Researcher: The surface this nanobody covers combines strands, loops and helices, with hydrophobic side chains among basic ones. It belongs to a polymerase nucleotidyl transferase domain-containing protein from the Patescibacteria group.

The target sequence is: MAAKIHLDQALLSQVRHYQENLTNAGIKARLIIFGSQAKKKAKPWSDIDVCVVSDIFGKNRHTERVRLMRLTDEISLDIEPHPYHPKDLADKWDPLAQEIRKYGVAWREAAP

The starting nanobody, numbered sequentially rather than by an antibody scheme, is: EVQLVESGGGLVQAGGSLRLSCVASGITFLMYFMAWYRQPPGNERDWVATILEDETYYADSVKGRFTVSRDNAKNTLYLQMNSLEPEDTATYYCWDIPNDIWGQGTLVTVSS

In silico complex, binder last:
């Protein structure tokens, strides 16, 4: 219980910082946490898989991912961003989209 | 055990308006990540709009004419469709993306 609560706070802090970096770069996006963090099996050294949902994505995933990776430099090497246009999350033939749909947890900024 | 039921479809003249509803039934349901799709006669389902938390995204063909909204108290997702064109004729479906649940659809026919 206590260790898991502590990890959740660290996770929330890193994701919040990344959201701020996205906003400062002019990227309007919503975040979905998935992978081992979403399944509550993460180890201290595990990456944080974050789906970055925005209508500016969906044209060139490689270039878009490079842009997103540059926004993690000052936070930590733990964030692994994955750019998605909202419609691309419906793709039956994309295994990553299937994992995000099935196990992803939408990140919400806490209200006051 | 979650089910989605669309309603509000019908016959409408070009230039008219309709509001579709998608009511979620089941135990606890959070409508944080939902989409509207449409299937024109004899064609595949096309993306129309997505809502993720408080953000909305639209296909270019409907941007400025359609608006997605949500009423969590009623477990209802809405699609307000204005300035309807014959090309908007389709069966409209709502989709609960995290649970991969589709409604049965509601038919919209736009006459010229």
């Amino acid at each position: 219980m206590a260790a898991k609560i502590h990890l959740d706070q660290a996770l929330l802090s890193q994701v919040r910082h990344y959201q701020e970096n996205l906003t400062n770069a002019g990227i309007k996006a919503r975040l979905i946490i998935f992978g081992s963090q979403a399944k509550k099996k993460a180890k201290p050294w595990s990456d944080i898989d974050v789906c970055v949902v925005s209508d500016i994505f969906g044209k060139n995933r490689h270039t878009e991912r490079v842009r997103l990776m540059r926004l993690t430099d000052e936070i930590s090497l733990d964030i692994e961003p994955h750019p998605y246009h909202p419609k691309d999350l419906a793709d039956k033939w994309d295994p990553l989209a299937q994992e995000i749909r099935k196990y992803g947890v939408a990140w919400r900024e806490a209200a006051p | 055990e979650v089910q989605l039921v669309e309603s509000g479809g019908g016959l409408v003249q070009a230039g008219g308006s309709l509001r579709l509803s998608c009511v979620a039934s089941g135990i606890t349901f959070l409508m944080y990540f939902m989409a509207w799709y449409r299937q024109p006669p004899g064609n595949e389902r096309d993306w129309v709009a997505t809502i993720l938390e408080d953000e909305t995204y639209y296909a270019d063909s409907v941007k400025g004419r359609f608006t997605v909204s949500r009423d969590n108290a009623k477990n209802t997702l809405y699609l307000q469709m204005n300035s309807l064109e014959p090309e908007d004729t389709a069966t409209y479906y709502c989709w609960d993306i995290p649970n991969d649940i589709w409604g049965q659809g509601t038919l919209v026919t736009v006459s010229s």

Modeller: All structures and binding changes here are computed, and none is confirmed by measurement. Each design is compared with the baseline, the best design up to that point.

Researcher: Take E to V at position 53 with E to T at position 55, both in CDR2. Improvement or regression?

Modeller: A predicted improvement, so both carry forward. The glutamates give up salt bridges to target R108 and K28. Both replacements touch target R30, and T55 hydrogen-bonds to it. Binder Y57 gains hydrogen bonds to the target backbone and binder L52 reaches target I32, though some contacts elsewhere disappear. Shorter side chains may let CDR2 settle closer, but neither mutation can be credited alone.

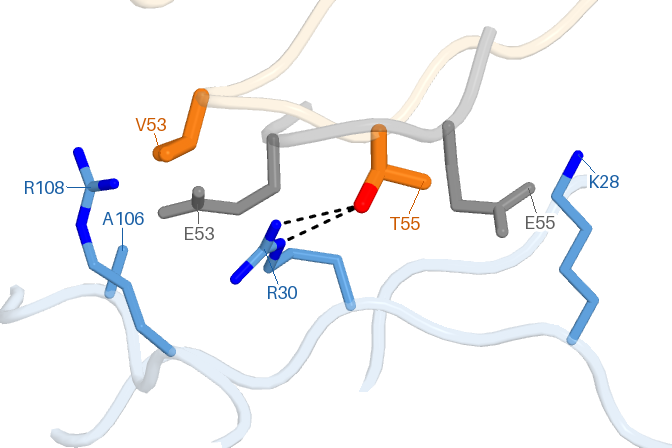
E to V at position 53 and E to T at position 55 near target K28, R30 and R108, with old side chains gray, new ones orange and target residues blue. In every panel, a dashed line is a polar contact in that particular model; only those that persist from model to model count as bonds in the text.

Researcher: Would Y to R at position 32 in CDR1, with D to I at position 54 in CDR2, be preferred over the baseline?

Modeller: No, the baseline is predicted to bind far better. Binder Y32 only grazes target R101, while D54 forms a salt bridge with target R108. With both changed, no reliable binding arrangement emerges. Adding positive charge and removing negative charge plausibly suits this basic surface poorly.

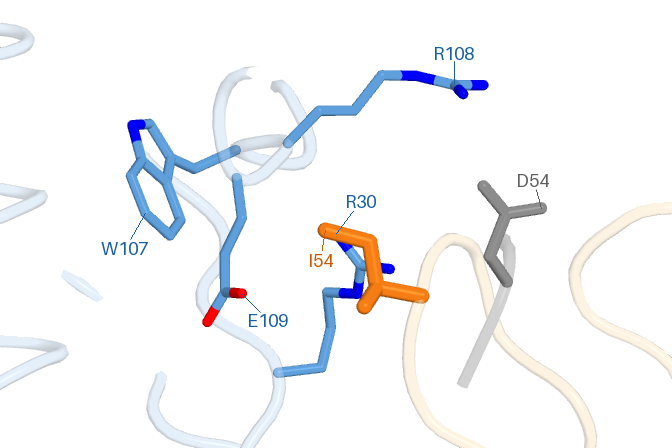
D to I at position 54, overlaid on the earlier design's pose, near target R30 and R108.

Researcher: How does Y to W at position 57, in CDR2, change affinity?

Modeller: It raises predicted affinity greatly and joins the baseline. Tyrosine hydrogen-bonds to the backbone of target R30 and V53. Tryptophan loses those bonds but lies against target R30, V53, S54, D55 and P86, and binder F33 regains contact with target I32. The broader ring apparently covers this patch well enough to outweigh the loss.

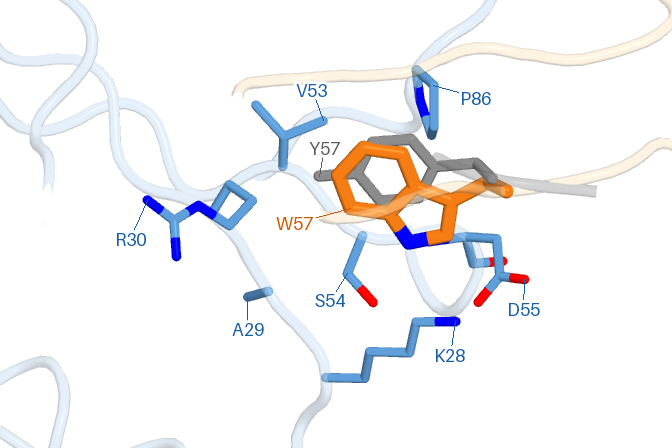
Y to W at position 57 among target R30, V53, S54, D55 and P86.

Researcher: I only have budget for better binders. Does T to W at position 50 in CDR2, with P to Q at position 98 in CDR3, qualify?

Modeller: It doesn't; predicted binding falls sharply. Threonine rests on target P86, and tryptophan also reaches H85 and K87, but the nanobody shifts and its framework W47 loses target H85 and P86. Position 98 remains marginal, near target R101. Crowding by the new ring is plausible, though the two mutations aren't separated.

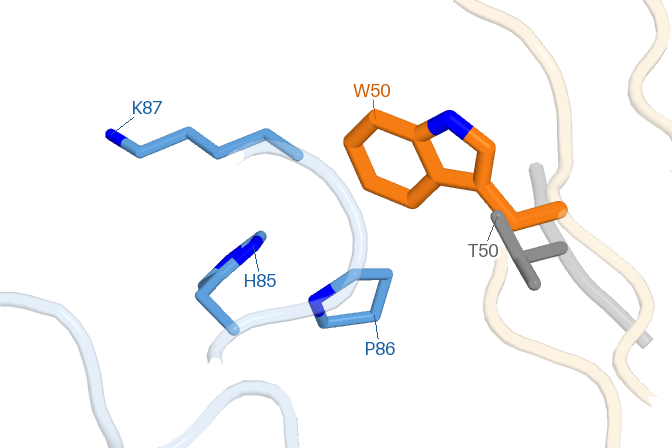
T to W at position 50 beside target H85, P86 and K87.

Researcher: Which direction does binding move with D to W at position 54?

Modeller: Downward, in the prediction. In this baseline the aspartate forms a salt bridge with target R30. Tryptophan lies against target R30 and R108 without offering any charge, which suggests these arginines favor an acidic partner here over bulk.

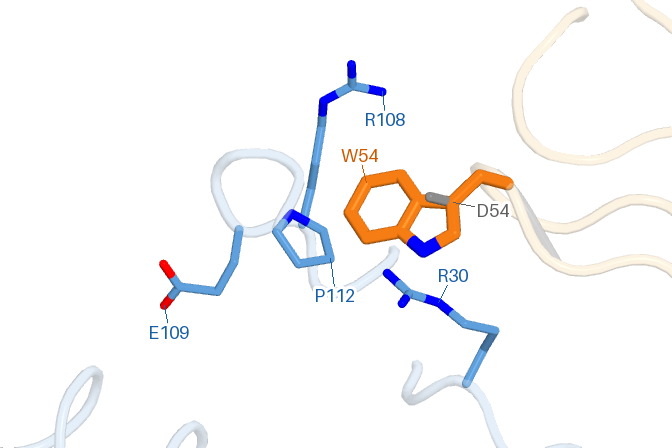
D to W at position 54 near target R30 and R108.

Researcher: Is I to A at position 97, in CDR3, an improvement or a regression?

Modeller: A computed improvement, and it is kept. Alanine still touches target R101, as isoleucine does, and binder D100 gains a salt bridge to that arginine. The smaller side chain may give R101 room to sit more comfortably against the loop.

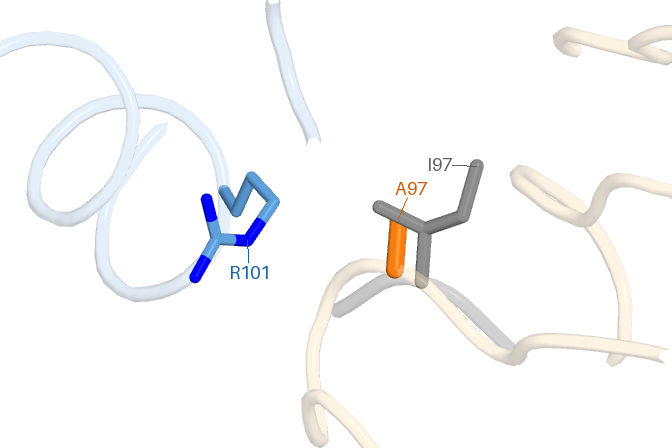
I to A at position 97 beside target R101.

Researcher: Would L to D at position 30, in CDR1, be preferred for engaging the target?

Modeller: No; neither version is predicted to bind better, so leucine stays. It has no consistent partner, whereas aspartate forms a salt bridge with target R108. At the interface's edge, that pairing may only repay the cost of displacing water.

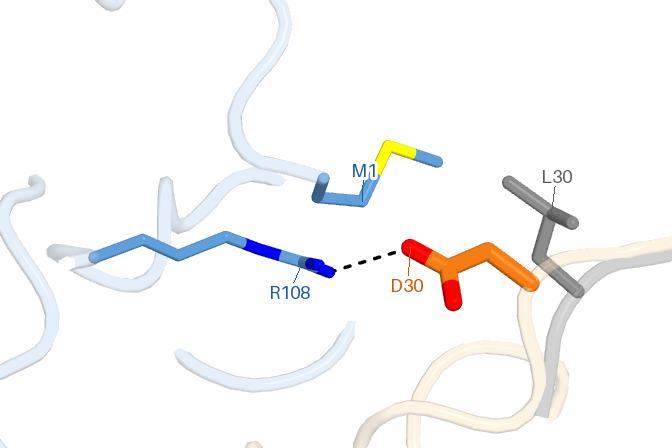
L to D at position 30 near target M1 and R108.

Researcher: What does D to S at position 100, in CDR3, do to affinity?

Modeller: It probably leaves the predicted affinity unchanged, and D100 remains. A hydrogen bond replaces the salt bridge to target R101, and binder Y32 picks up target R108. The charge seems dispensable, so that bridge may not fully explain the gain from alanine at position 97.

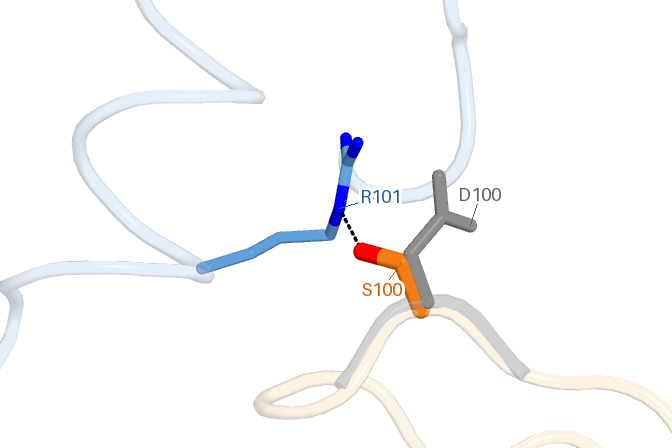
D to S at position 100 beside target R101.

Researcher: Does T to M at position 28, in CDR1, earn a place in my budget?

Modeller: It doesn't; computed binding is flat. Neither side chain keeps hold of the target, so methionine's extra length presumably finds nothing to use.

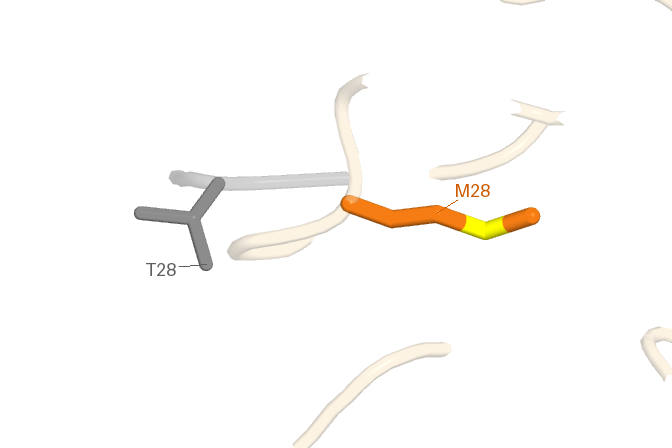
T to M at position 28, with no target residue close enough to show.

Researcher: Which way does binding go with L to P at position 52, in CDR2?

Modeller: Steeply downward, by prediction. Leucine nestles against target R30, I32 and V53, all on strands. With proline, the model cannot place the nanobody with confidence. Proline likely forfeits that hydrophobic fit and may also distort the loop.

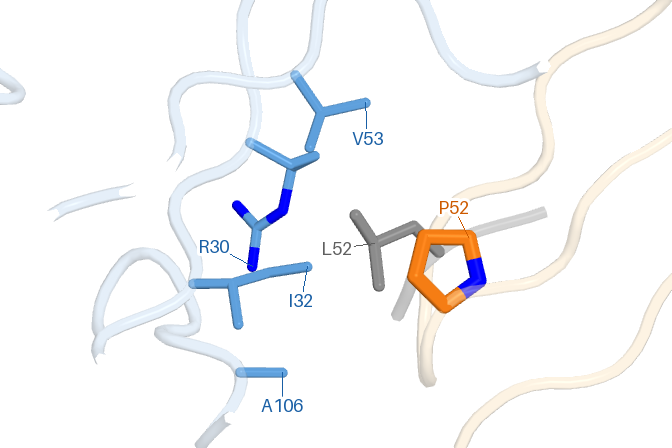
L to P at position 52 near target R30, I32 and V53.

Researcher: Is L to A at position 30 a step forward or back?

Modeller: Neither; it is predicted to perform on par. Like leucine, alanine makes no lasting contact. Together with the aspartate result, that suggests this position contributes little.

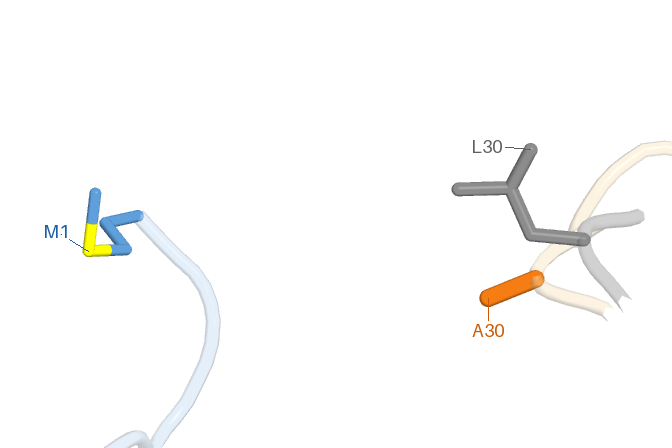
L to A at position 30 near target M1.

Researcher: Would you choose F to V at position 29, in CDR1, over the baseline?

Modeller: No; their modelled binding is about equal. Neither residue engages the target consistently. The ring could still support the nanobody's fold, which this comparison doesn't settle.

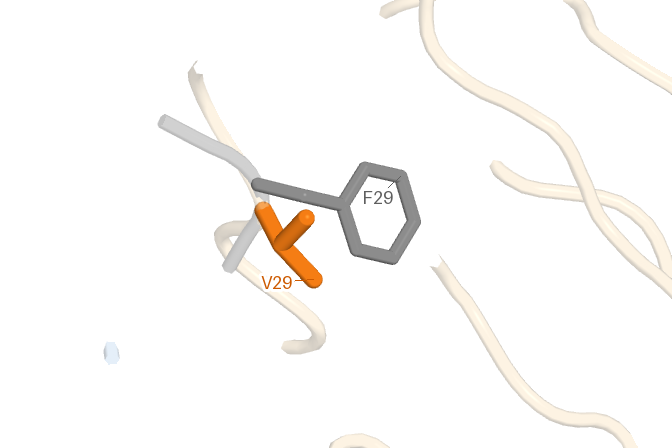
F to V at position 29, with no target residue near enough to draw.

Researcher: How does Y to F at position 32 affect affinity?

Modeller: Probably little, according to the prediction. Phenylalanine keeps tyrosine's contact with target A106 and adds target A2, while binder F33 loses target I32. The hydroxyl appears unnecessary, and the baseline stands.

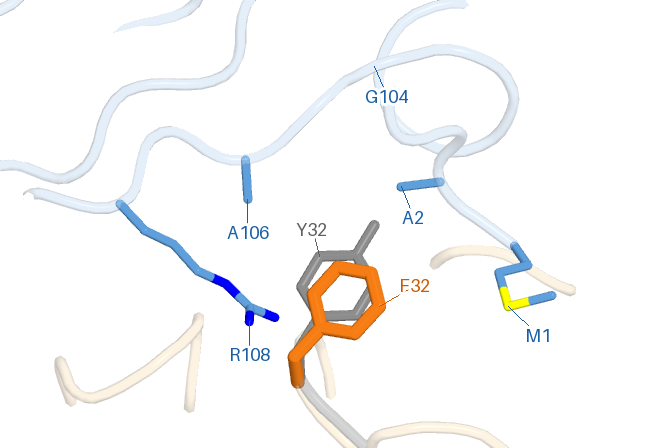
Y to F at position 32 near target A2 and A106.

Researcher: Does Y to S at position 32 qualify as a better binder?

Modeller: It doesn't; expected binding stays level. Serine trades the ring's contact with target A106 for a hydrogen bond to target R108. Even the ring seems optional here.

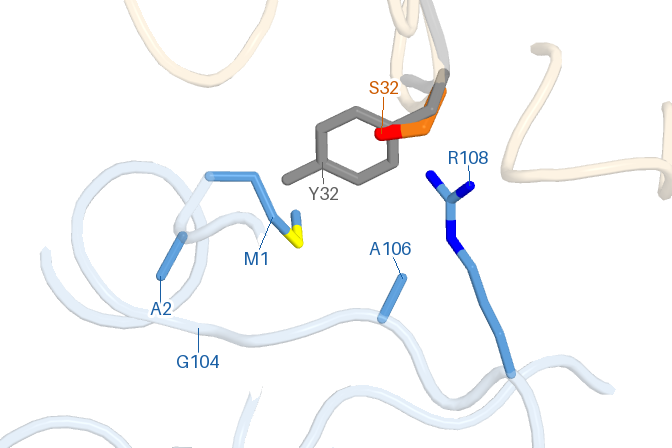
Y to S at position 32 near target A106 and R108.

Researcher: Where does binding move with L to R at position 52, together with P to I at position 98?

Modeller: Far downward in the prediction, with no dependable placement of the nanobody. In the baseline, L52 covers target R30, I32 and V53, while P98 just brushes target R101 and K102. Arginine would bring positive charge onto a hydrophobic patch beside another arginine. That fits a need for leucine, as the proline result does, but the mutation at 98 may contribute.

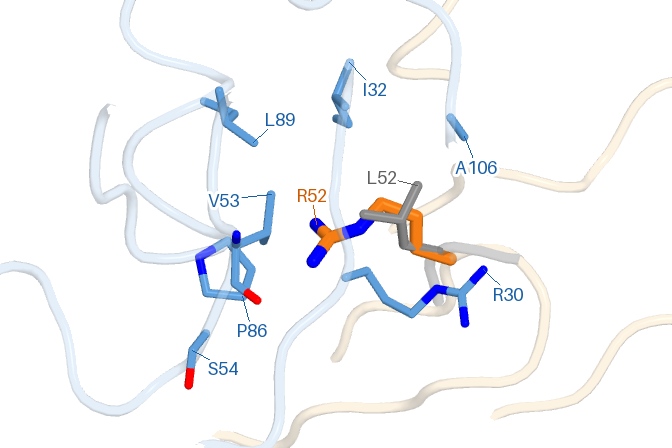
L to R at position 52, overlaid on the earlier design's pose, near target R30, I32 and V53.

Researcher: Is T to G at position 50 an improvement or a regression?

Modeller: A predicted regression. Threonine's contact with target P86 disappears, and glycine may loosen the backbone too. Given the earlier tryptophan design, a modest side chain looks the best fit.

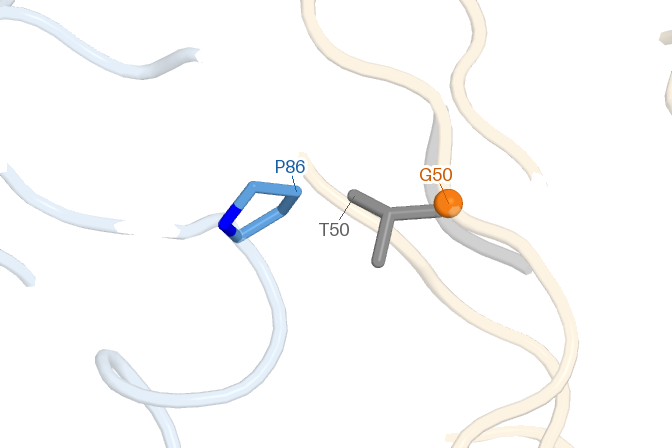
T to G at position 50 beside target P86.

Researcher: Which design is best overall?

Modeller: The one combining E to V at position 53, E to T at position 55, Y to W at position 57 and I to A at position 97. It is predicted to bind far better than the start, with a confidently modelled interface.

Its sequence is: EVQLVESGGGLVQAGGSLRLSCVASGITFLMYFMAWYRQPPGNERDWVATILVDTTWYADSVKGRFTVSRDNAKNTLYLQMNSLEPEDTATYYCWDAPNDIWGQGTLVTVSS

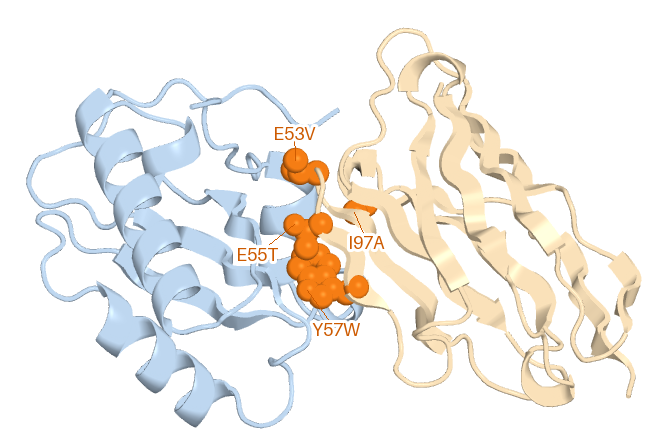
The final complex, with the target pale blue, the binder pale orange and side chains that differ from the start as orange spheres.

Researcher: So what does this target want from a binder?

Modeller: The predictions favor a close, largely uncharged fit from CDR2: leucine at 52 against target R30, I32 and V53, tryptophan at 57 reaching from target R30 to P86, and threonine at 50 on target P86. Valine and threonine at 53 and 55 do better as a pair than glutamates, while 54 prefers aspartate. Facing target R101, alanine at 97 beats isoleucine, and 100 accepts either aspartate or serine.

Binder F33, W47 and W95 add aromatic contacts with the target's helices, and binder K63 pairs with target D55, though none of these is varied. The single CDR1 mutations offer no predicted gain, and an extra salt bridge guarantees nothing. The predictions argue against proline at 52, glycine at 50 and large hydrophobic residues at 54. Less certainly, because they appear only in double mutants, they disfavor tryptophan at 50, arginine at 32 or 52, and replacing the binder's P98.